Shaping a minibinder against CheX

The binder covers a mostly helical surface of CheX, a chemotaxis protein from Hydrogenimonas. Exposed hydrophobic side chains lie on either side of an acidic stretch, and the 73-residue starting design meets them with its second and third helices and the connecting loop.

Target sequence: MKRARLNELLQTAMMEVFSQTFGLELQPCEAPPAEDGYTAEIPFSDGRESFSAAVWVQKPILRRLANLLLFEEDPDEETLRDLTSELANFIVGHAKMAASDKNLPYSIETPRFSGIKPLEQSDRTLLYEFENQCVALQIKGLNG

Starting binder: MSREERRRELREELLEDILELAEEGGDADEHIIRILESVADYSEYMGLSVRFLEKVVKALKDFLEAVKEAEKQ

The predicted pose of the binder on its target:
């Protein structure tokens, strides 16, 4: 799959998951925050190449998801980490459904929580905000 | 029991509890129902973790119990 098409699928999936599934309207983010965020990585493949998507998300957004999905006001760290991993599932899985509609092969592997750290510098970052908190998706592929 | 079989059980249980929420609440929050239906759909497509699904199902059951308790008062 061409990288431009992959970026388009993932951008659409990210916006649609937040808007249609979580009821949260993301806005473009002007600059990445310096603060740490929760990170999870999910391997996936388009049938020819293997990629890794990294979700990076600030804690207040995860708290909002815990409230929406689990009815929890004050989730513990285990819950926040689990939600970060499942957020990666939601986004990349939504992109898989869109790829299936276009007869594109697409497979997803198990996501893994990978830490609480600053957003990595990358030209391949989809960066958005909700209520002054940021969420990002970064795609790490094989160099051709 | 396999993880896939357990996920199917949890998905079925989740869908039943969503239906109960829609019937019991009267004006149940359509937003919450839509979110939980999406979780059920994603569990089928991408194999959401059993542990996460168990948390979602438990949370919904506890919420339904709280709604029913509030209606008695």
């Amino acid at each position: 799959m061409k990288r431009a098409r992959l970026n388009e699928l993932l951008q659409t999936a990210m916006m649609e998951v937040f808007s249609q599934t979580f009821g949260l309207e993301l806005q473009p983010c002007e600059a990445p925050p310096a603060e740490d965020g929760y990170t999870a990585e999910i391997p996936f493949s388009d049938g020819r190449e293997s990629f890794s998507a990294a979700v990076w998300v600030q804690k207040p957004i995860l708290r909002r998801l815990a409230n929406l999905l689990l009815f929890e006001e004050d989730p513990d760290e285990e819950t926040l980490r689990d939600l970060t991993s499942e957020l990666a599932n939601f986004i990349v899985g939504h992109a898989k459904m869109a790829a299936s509609d276009k007869n594109l092969p697409y497979s997803i592997e198990t996501p893994r929580f990978s830490g609480i750290k600053p957003l990595e510098q990358s030209d391949r970052t989809l960066l958005y905000e909700f209520e002054n908190q940021c969420v990002a998706l970064q795609i790490k592929g094989l160099n051709g | 029991m396999s993880r896939e079989e357990r996920r199917r059980e949890l998905r079925e249980e989740l869908l039943e509890d969503i239906l109960e929420l829609a019937e019991e609440g009267g004006d149940a929050d359509e937003h919450i129902i839509r979110i939980l239906e999406s979780v059920a759909d994603y569990s089928e497509y991408m194999g959401l973790s059993v542990r996460f699904l168990e948390k979602v199902v438990k949370a919904l059951k506890d919420f339904l119990e709280a709604v029913k308790e509030a209606e008695k008062q």

Binder helix 2 runs from target L68, L69 and F71 past T21 to F90, H94 and M97. The loop crosses target N89, and helix 3 returns over the acidic E78, D82 and E86 to L70 and F71.

All structures here are computed, and all binding effects are predicted from them, not measured. Each mutation changes the binder and is judged against the baseline, the best design so far.

1. Q: Does A59M hurt or help binding? A: It is predicted to hurt. In helix 3, alanine rests against target L70 and F71, and so does methionine. Binder Y42 gains contact with target T21, and the binder's G47 backbone hydrogen-bonds to target N89, yet the design fares worse. The longer side chain probably crowds a close fit.

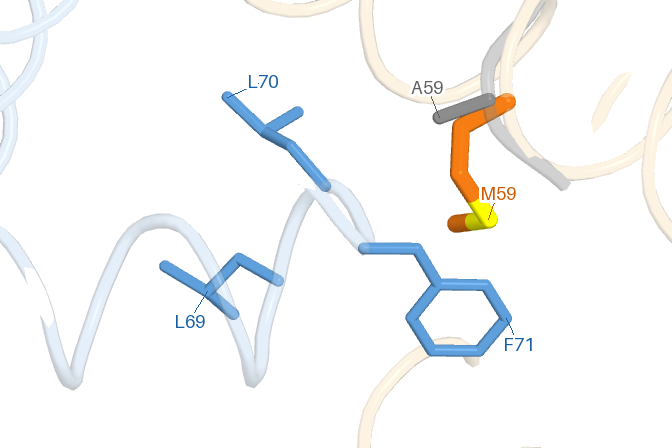
A59M beside target L69, L70 and F71, with the old side chain gray, the new one orange and target residues blue. The close-ups each come from a single predicted structure, whose polar contacts are dashed; the text counts only contacts that most of the models share.

2. Q: Which way does Y42F shift affinity? A: Neither way; predicted affinity holds steady. This helix 2 ring still lies against target F90, H94 and M97, but without its hydroxyl it loses the hydrogen bond to H94. The packing seems to matter more than that bond.

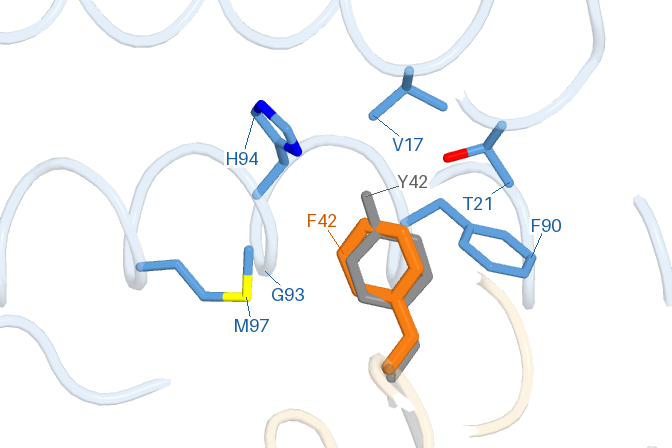
Y42F among target T21, F90, H94 and M97.

3. Q: Suppose we introduce S49K. Should binding drop? A: No, it is predicted to stay level. The loop serine hydrogen-bonds to target E86. Lysine bonds to it through the backbone and lies alongside it, while binder M46 reaches target I108. No salt bridge appears, a reminder that neighbouring opposite charges need not pair.

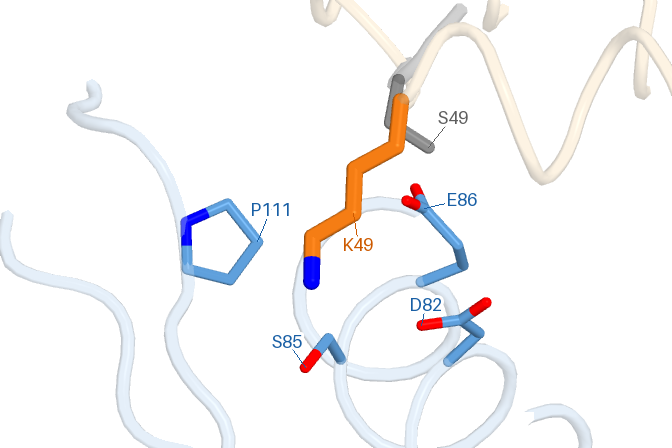
S49K near target D82, S85 and E86.

4. Q: Is A59L an improvement on the baseline? A: No, it is a large predicted step backward. Alanine fits against target L70 and F71, whereas with leucine the model cannot place the binder reliably. Methionine also hurt here, suggesting limited room, and branched leucine may be less able to bend away.

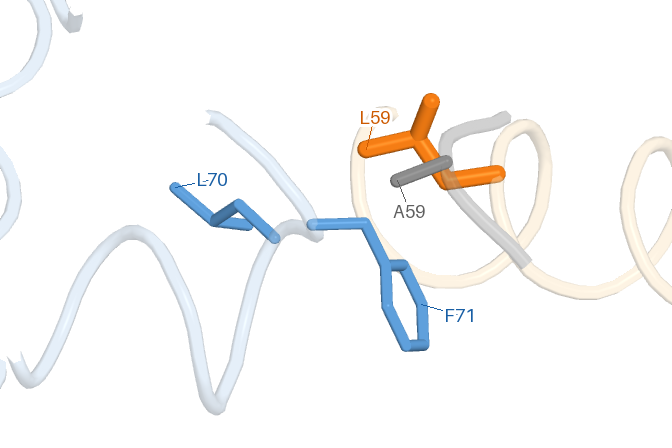
A59L beside target L70 and F71.

5. Q: Does F52I compromise binding? A: Yes, binding is predicted to weaken. Phenylalanine, early in helix 3, lies against target L83 and E86. With isoleucine, the binder's placement becomes uncertain. Being hydrophobic is apparently not enough, and the ring's reach and flat shape may be needed.

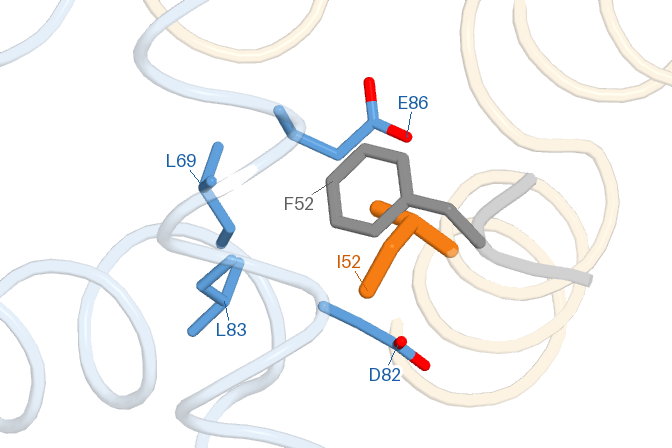
F52I near target L69, D82, L83 and E86.

6. Q: Does H31K help or hurt? A: Neither, by prediction. This helix 2 histidine only grazes target F22, G23 and L68, and lysine makes no lasting contact. A position at the rim probably has little to lose.

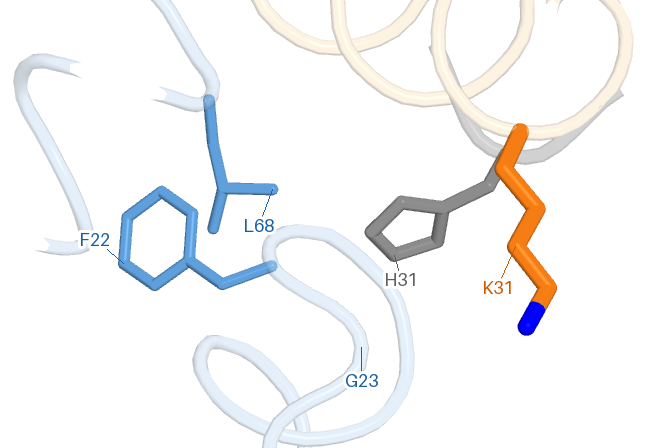
H31K near target F22, G23 and L68.

7. Q: In which direction does E24L move affinity? A: Affinity is expected to stay put. Position 24 sits in helix 1, where neither glutamate nor leucine engages the target. Binder I35 picks up target F22, with no evident benefit. A hydrophobic side chain offers little without a partner to bury it against.

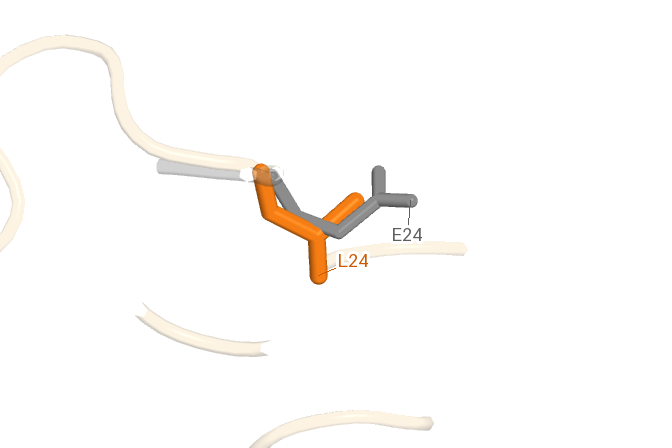
E24L, with no target residue close enough to draw.

8. Q: Assume we make L36H. Is binding predicted to fall? A: No, it is predicted to rise sharply. Leucine in helix 2 merely brushes target L69 and F71. Histidine packs against them and hydrogen-bonds to the L69 backbone. Its ring likely suits this spot by combining a flat packing surface with a nitrogen that can satisfy an exposed backbone group, which leucine cannot do. L36H joins the baseline.

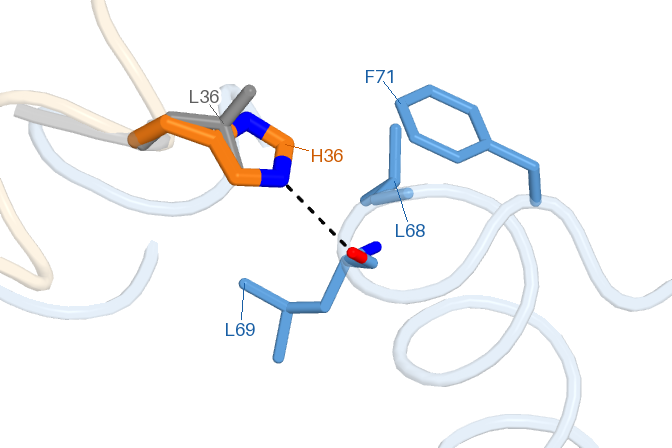
L36H beside target L68, L69 and F71.

9. Q: Does G47A improve on the baseline? A: Yes, it is a predicted improvement. The loop glycine scarcely reaches target N89, whereas with alanine the backbone hydrogen-bonds to it. Binder F52 shifts from target L83 to L69, binder V39 leaves target F90, and binder S49 loses a hydrogen bond to target E86. Alanine restricts the backbone more than glycine, so it may steady the loop in a useful shape. The baseline now carries L36H+G47A.

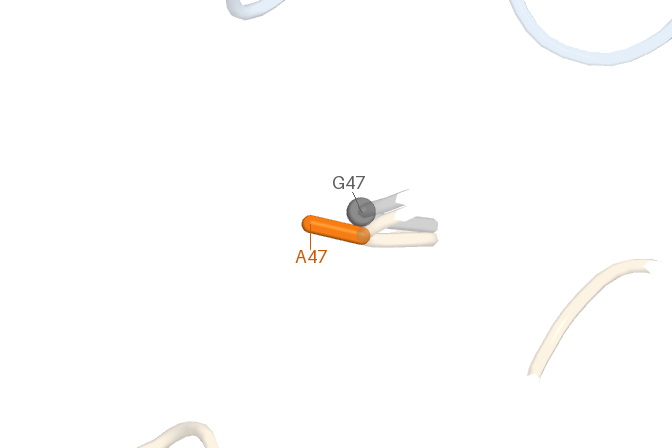
G47A, with no target residue close enough to draw.

10. Q: Is binding compromised by K72R? A: No, predicted binding is intact. Near the end of helix 3, neither lysine nor arginine holds any contact with the target. The swap keeps the positive charge and leaves the interface as it was.

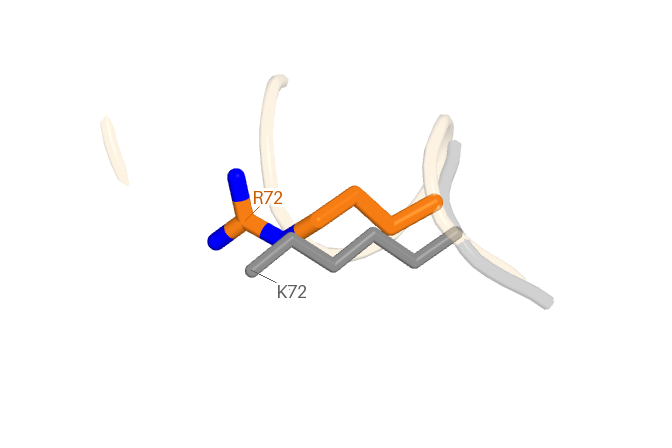
K72R, with no target residue close enough to draw.

11. Q: Does L48Y hurt or help? A: The prediction is that it hurts. The loop leucine nestles against target N89 and F90, while tyrosine leaves F90 for E86. Binder A47 and Y42 lose their hydrogen bonds to target N89 and T21, and binder F52 leaves target L69. New packing by binder V39 and M46 does not compensate. The larger ring probably pushes the loop out of position.

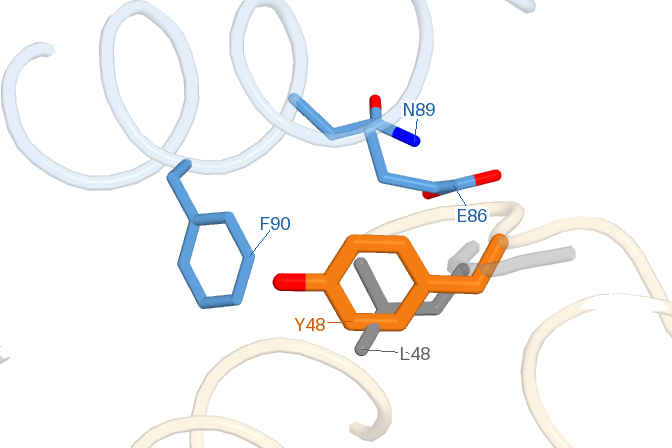
L48Y beside target E86, N89 and F90.

12. Q: Where does F52R send affinity? A: Downward; a steep drop is predicted. In the current baseline, the phenylalanine sits among target L69, E86 and F90. Arginine might seem a match for E86, but the model finds no dependable binding arrangement. With isoleucine also falling short, the site appears to want a broad nonpolar ring, and burying a charge there is probably costlier still.

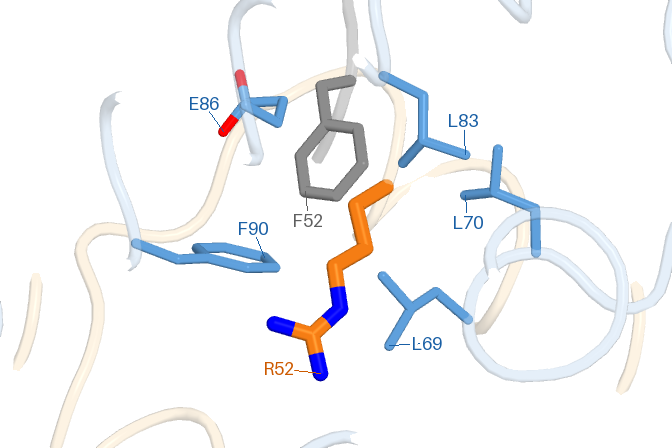
F52R among target L69, L83, E86 and F90.

13. Q: If we introduce Y45E, should binding drop? A: Yes, it is predicted to drop heavily. At the end of helix 2, tyrosine covers target M97. Glutamate still touches M97 and adds a salt bridge to target K96. Binder V39 and M46 also reach target F90, and binder S49 regains its bond to target E86. These gains do not explain the result. Possibly an exposed salt bridge repays little of the cost of replacing an aromatic cover with a charge.

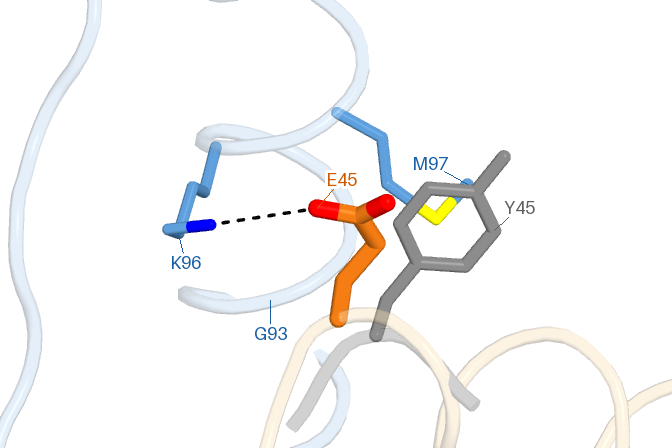
Y45E near target G93, K96 and M97.

14. Q: Is A59G better than the baseline? A: No, it is predicted to be on par. Without the methyl group, position 59 only skims target L70 and F71, while binder M46 and F52 gain contact with target F90 and L83, respectively. Set beside methionine and leucine, glycine suggests that staying small matters more here than the contact itself.

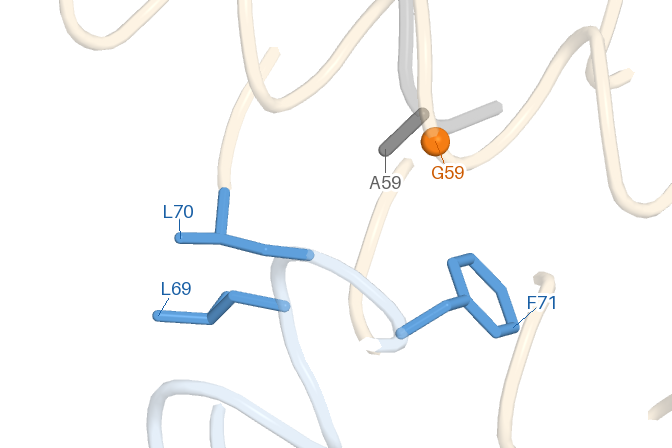
A59G beside target L69, L70 and F71.

15. Q: Does Y45A compromise binding? A: Yes, weaker binding is expected. Alanine still touches target M97, but with far less surface than tyrosine. Binder F52 trades target L69 for L83, and binder S49 bonds to target E86. The loss is milder than with glutamate, which fits a penalty for removing the ring and a further one for adding negative charge.

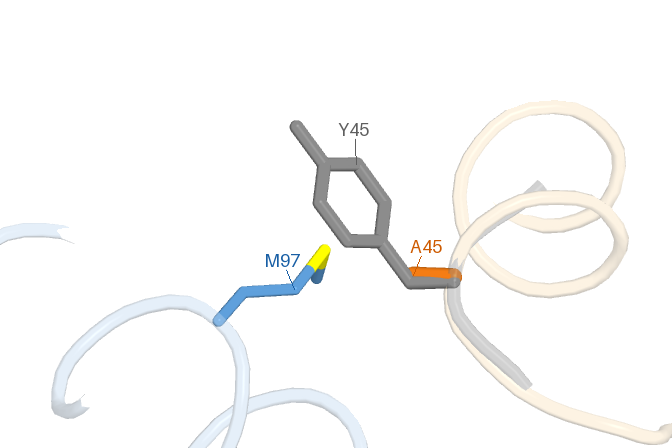
Y45A beside target M97.

16. Q: Does L48I help or hurt binding? A: Neither is predicted. Isoleucine keeps the loop's contact with target F90 but lets go of N89. Binder M46 moves onto F90, as binder F52 leaves it and meets target L83. Unlike tyrosine, an aliphatic side chain of leucine's size seems to be absorbed by small adjustments.

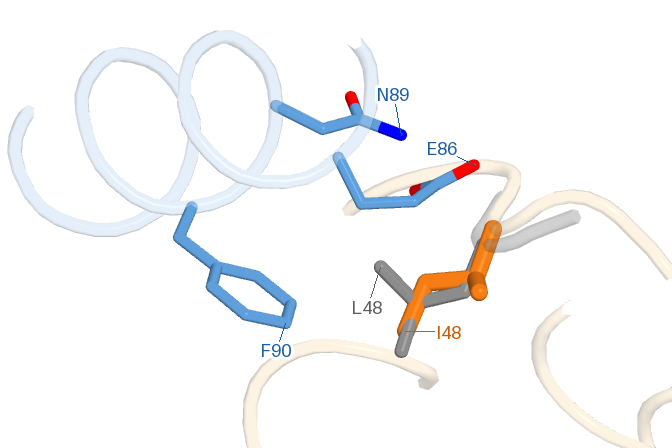
L48I beside target E86, N89 and F90.

17. Q: Which way does affinity move with R51Q? A: Downward, by prediction. This helix 3 arginine forms salt bridges with target E78 and D82, whereas the shorter, neutral glutamine holds on to nothing. Binder K55 also loses its salt bridge to E78 and its hydrogen bond to target T79, though binder F52 gains target L83. Arginine probably both matches the acidic patch and helps position its neighbour.

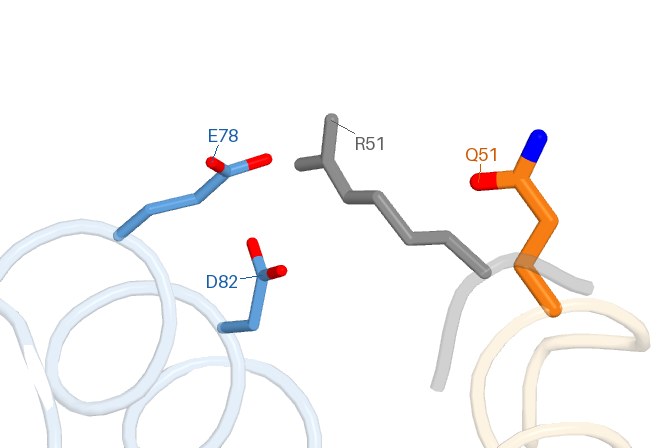
R51Q facing target E78 and D82.

18. Q: Suppose we make Y45W. Is a drop in binding predicted? A: No, it should stay level in the model. Tryptophan lies on target M97 just as tyrosine does. Aromatic rings pack well against methionine, and the losses with alanine and glutamate suggest that a broad ring is what counts, with nothing gained by enlarging it.

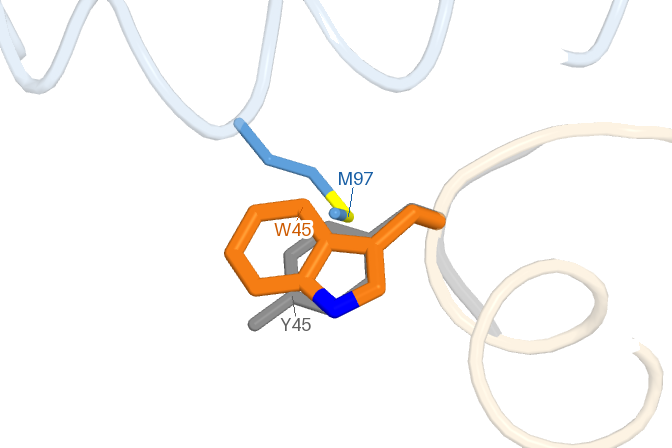
Y45W beside target M97.

19. Q: Does F63R improve on the baseline? A: No, it is predicted to be a major setback. Phenylalanine in helix 3 packs against target F71, and arginine keeps that contact. Binder L48 and S49 even gain contacts with target E86, and binder F52 with target L83, so the contacts alone do not explain the drop. A likely cause is the charge brought into the hydrophobic cluster around F71.

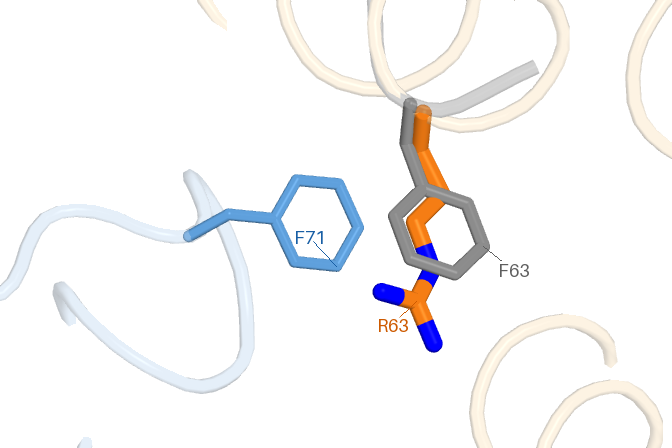
F63R beside target F71.

The best design overall is L36H+G47A, predicted to bind far better than the start.

Final binder: MSREERRRELREELLEDILELAEEGGDADEHIIRIHESVADYSEYMALSVRFLEKVVKALKDFLEAVKEAEKQ

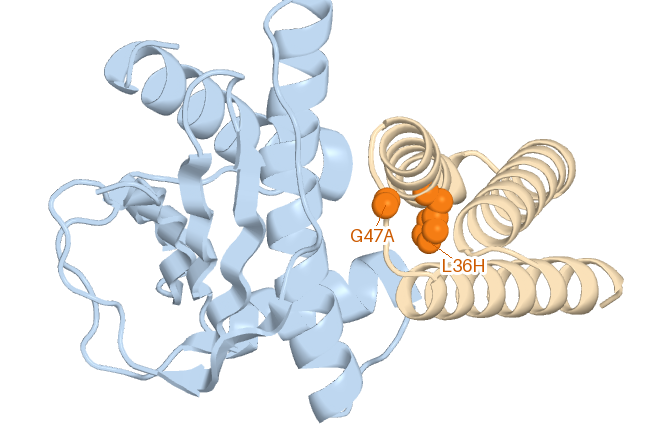
The final complex, with the target pale blue, the binder pale orange and the changed side chains, H36 and A47, as orange spheres.

So what does CheX want from a binder? Around target L69, L70 and F71, the predictions favor a snug nonpolar cluster, formed by binder I32, I35, V56, L60 and F63, of which only F63 was tested. They favor histidine at binder 36, where it both packs and bonds to the target backbone, and a residue as small as alanine or glycine at 59.

Along target E86 to M97, they favor aromatic rings at binder 42, 45 and 52, alanine over glycine at 47, and leucine or isoleucine at 48. At target E78 and D82, they favor positive charge from binder R51, with K55 alongside.

The changes to avoid, by these predictions, are bulk at binder 59, tyrosine at 48, loss of the ring at 45 or 52, glutamine at 51 and, above all, glutamate at 45 or arginine at 52 or 63. The swaps tried at 24, 31, 49 and 72 make little predicted difference.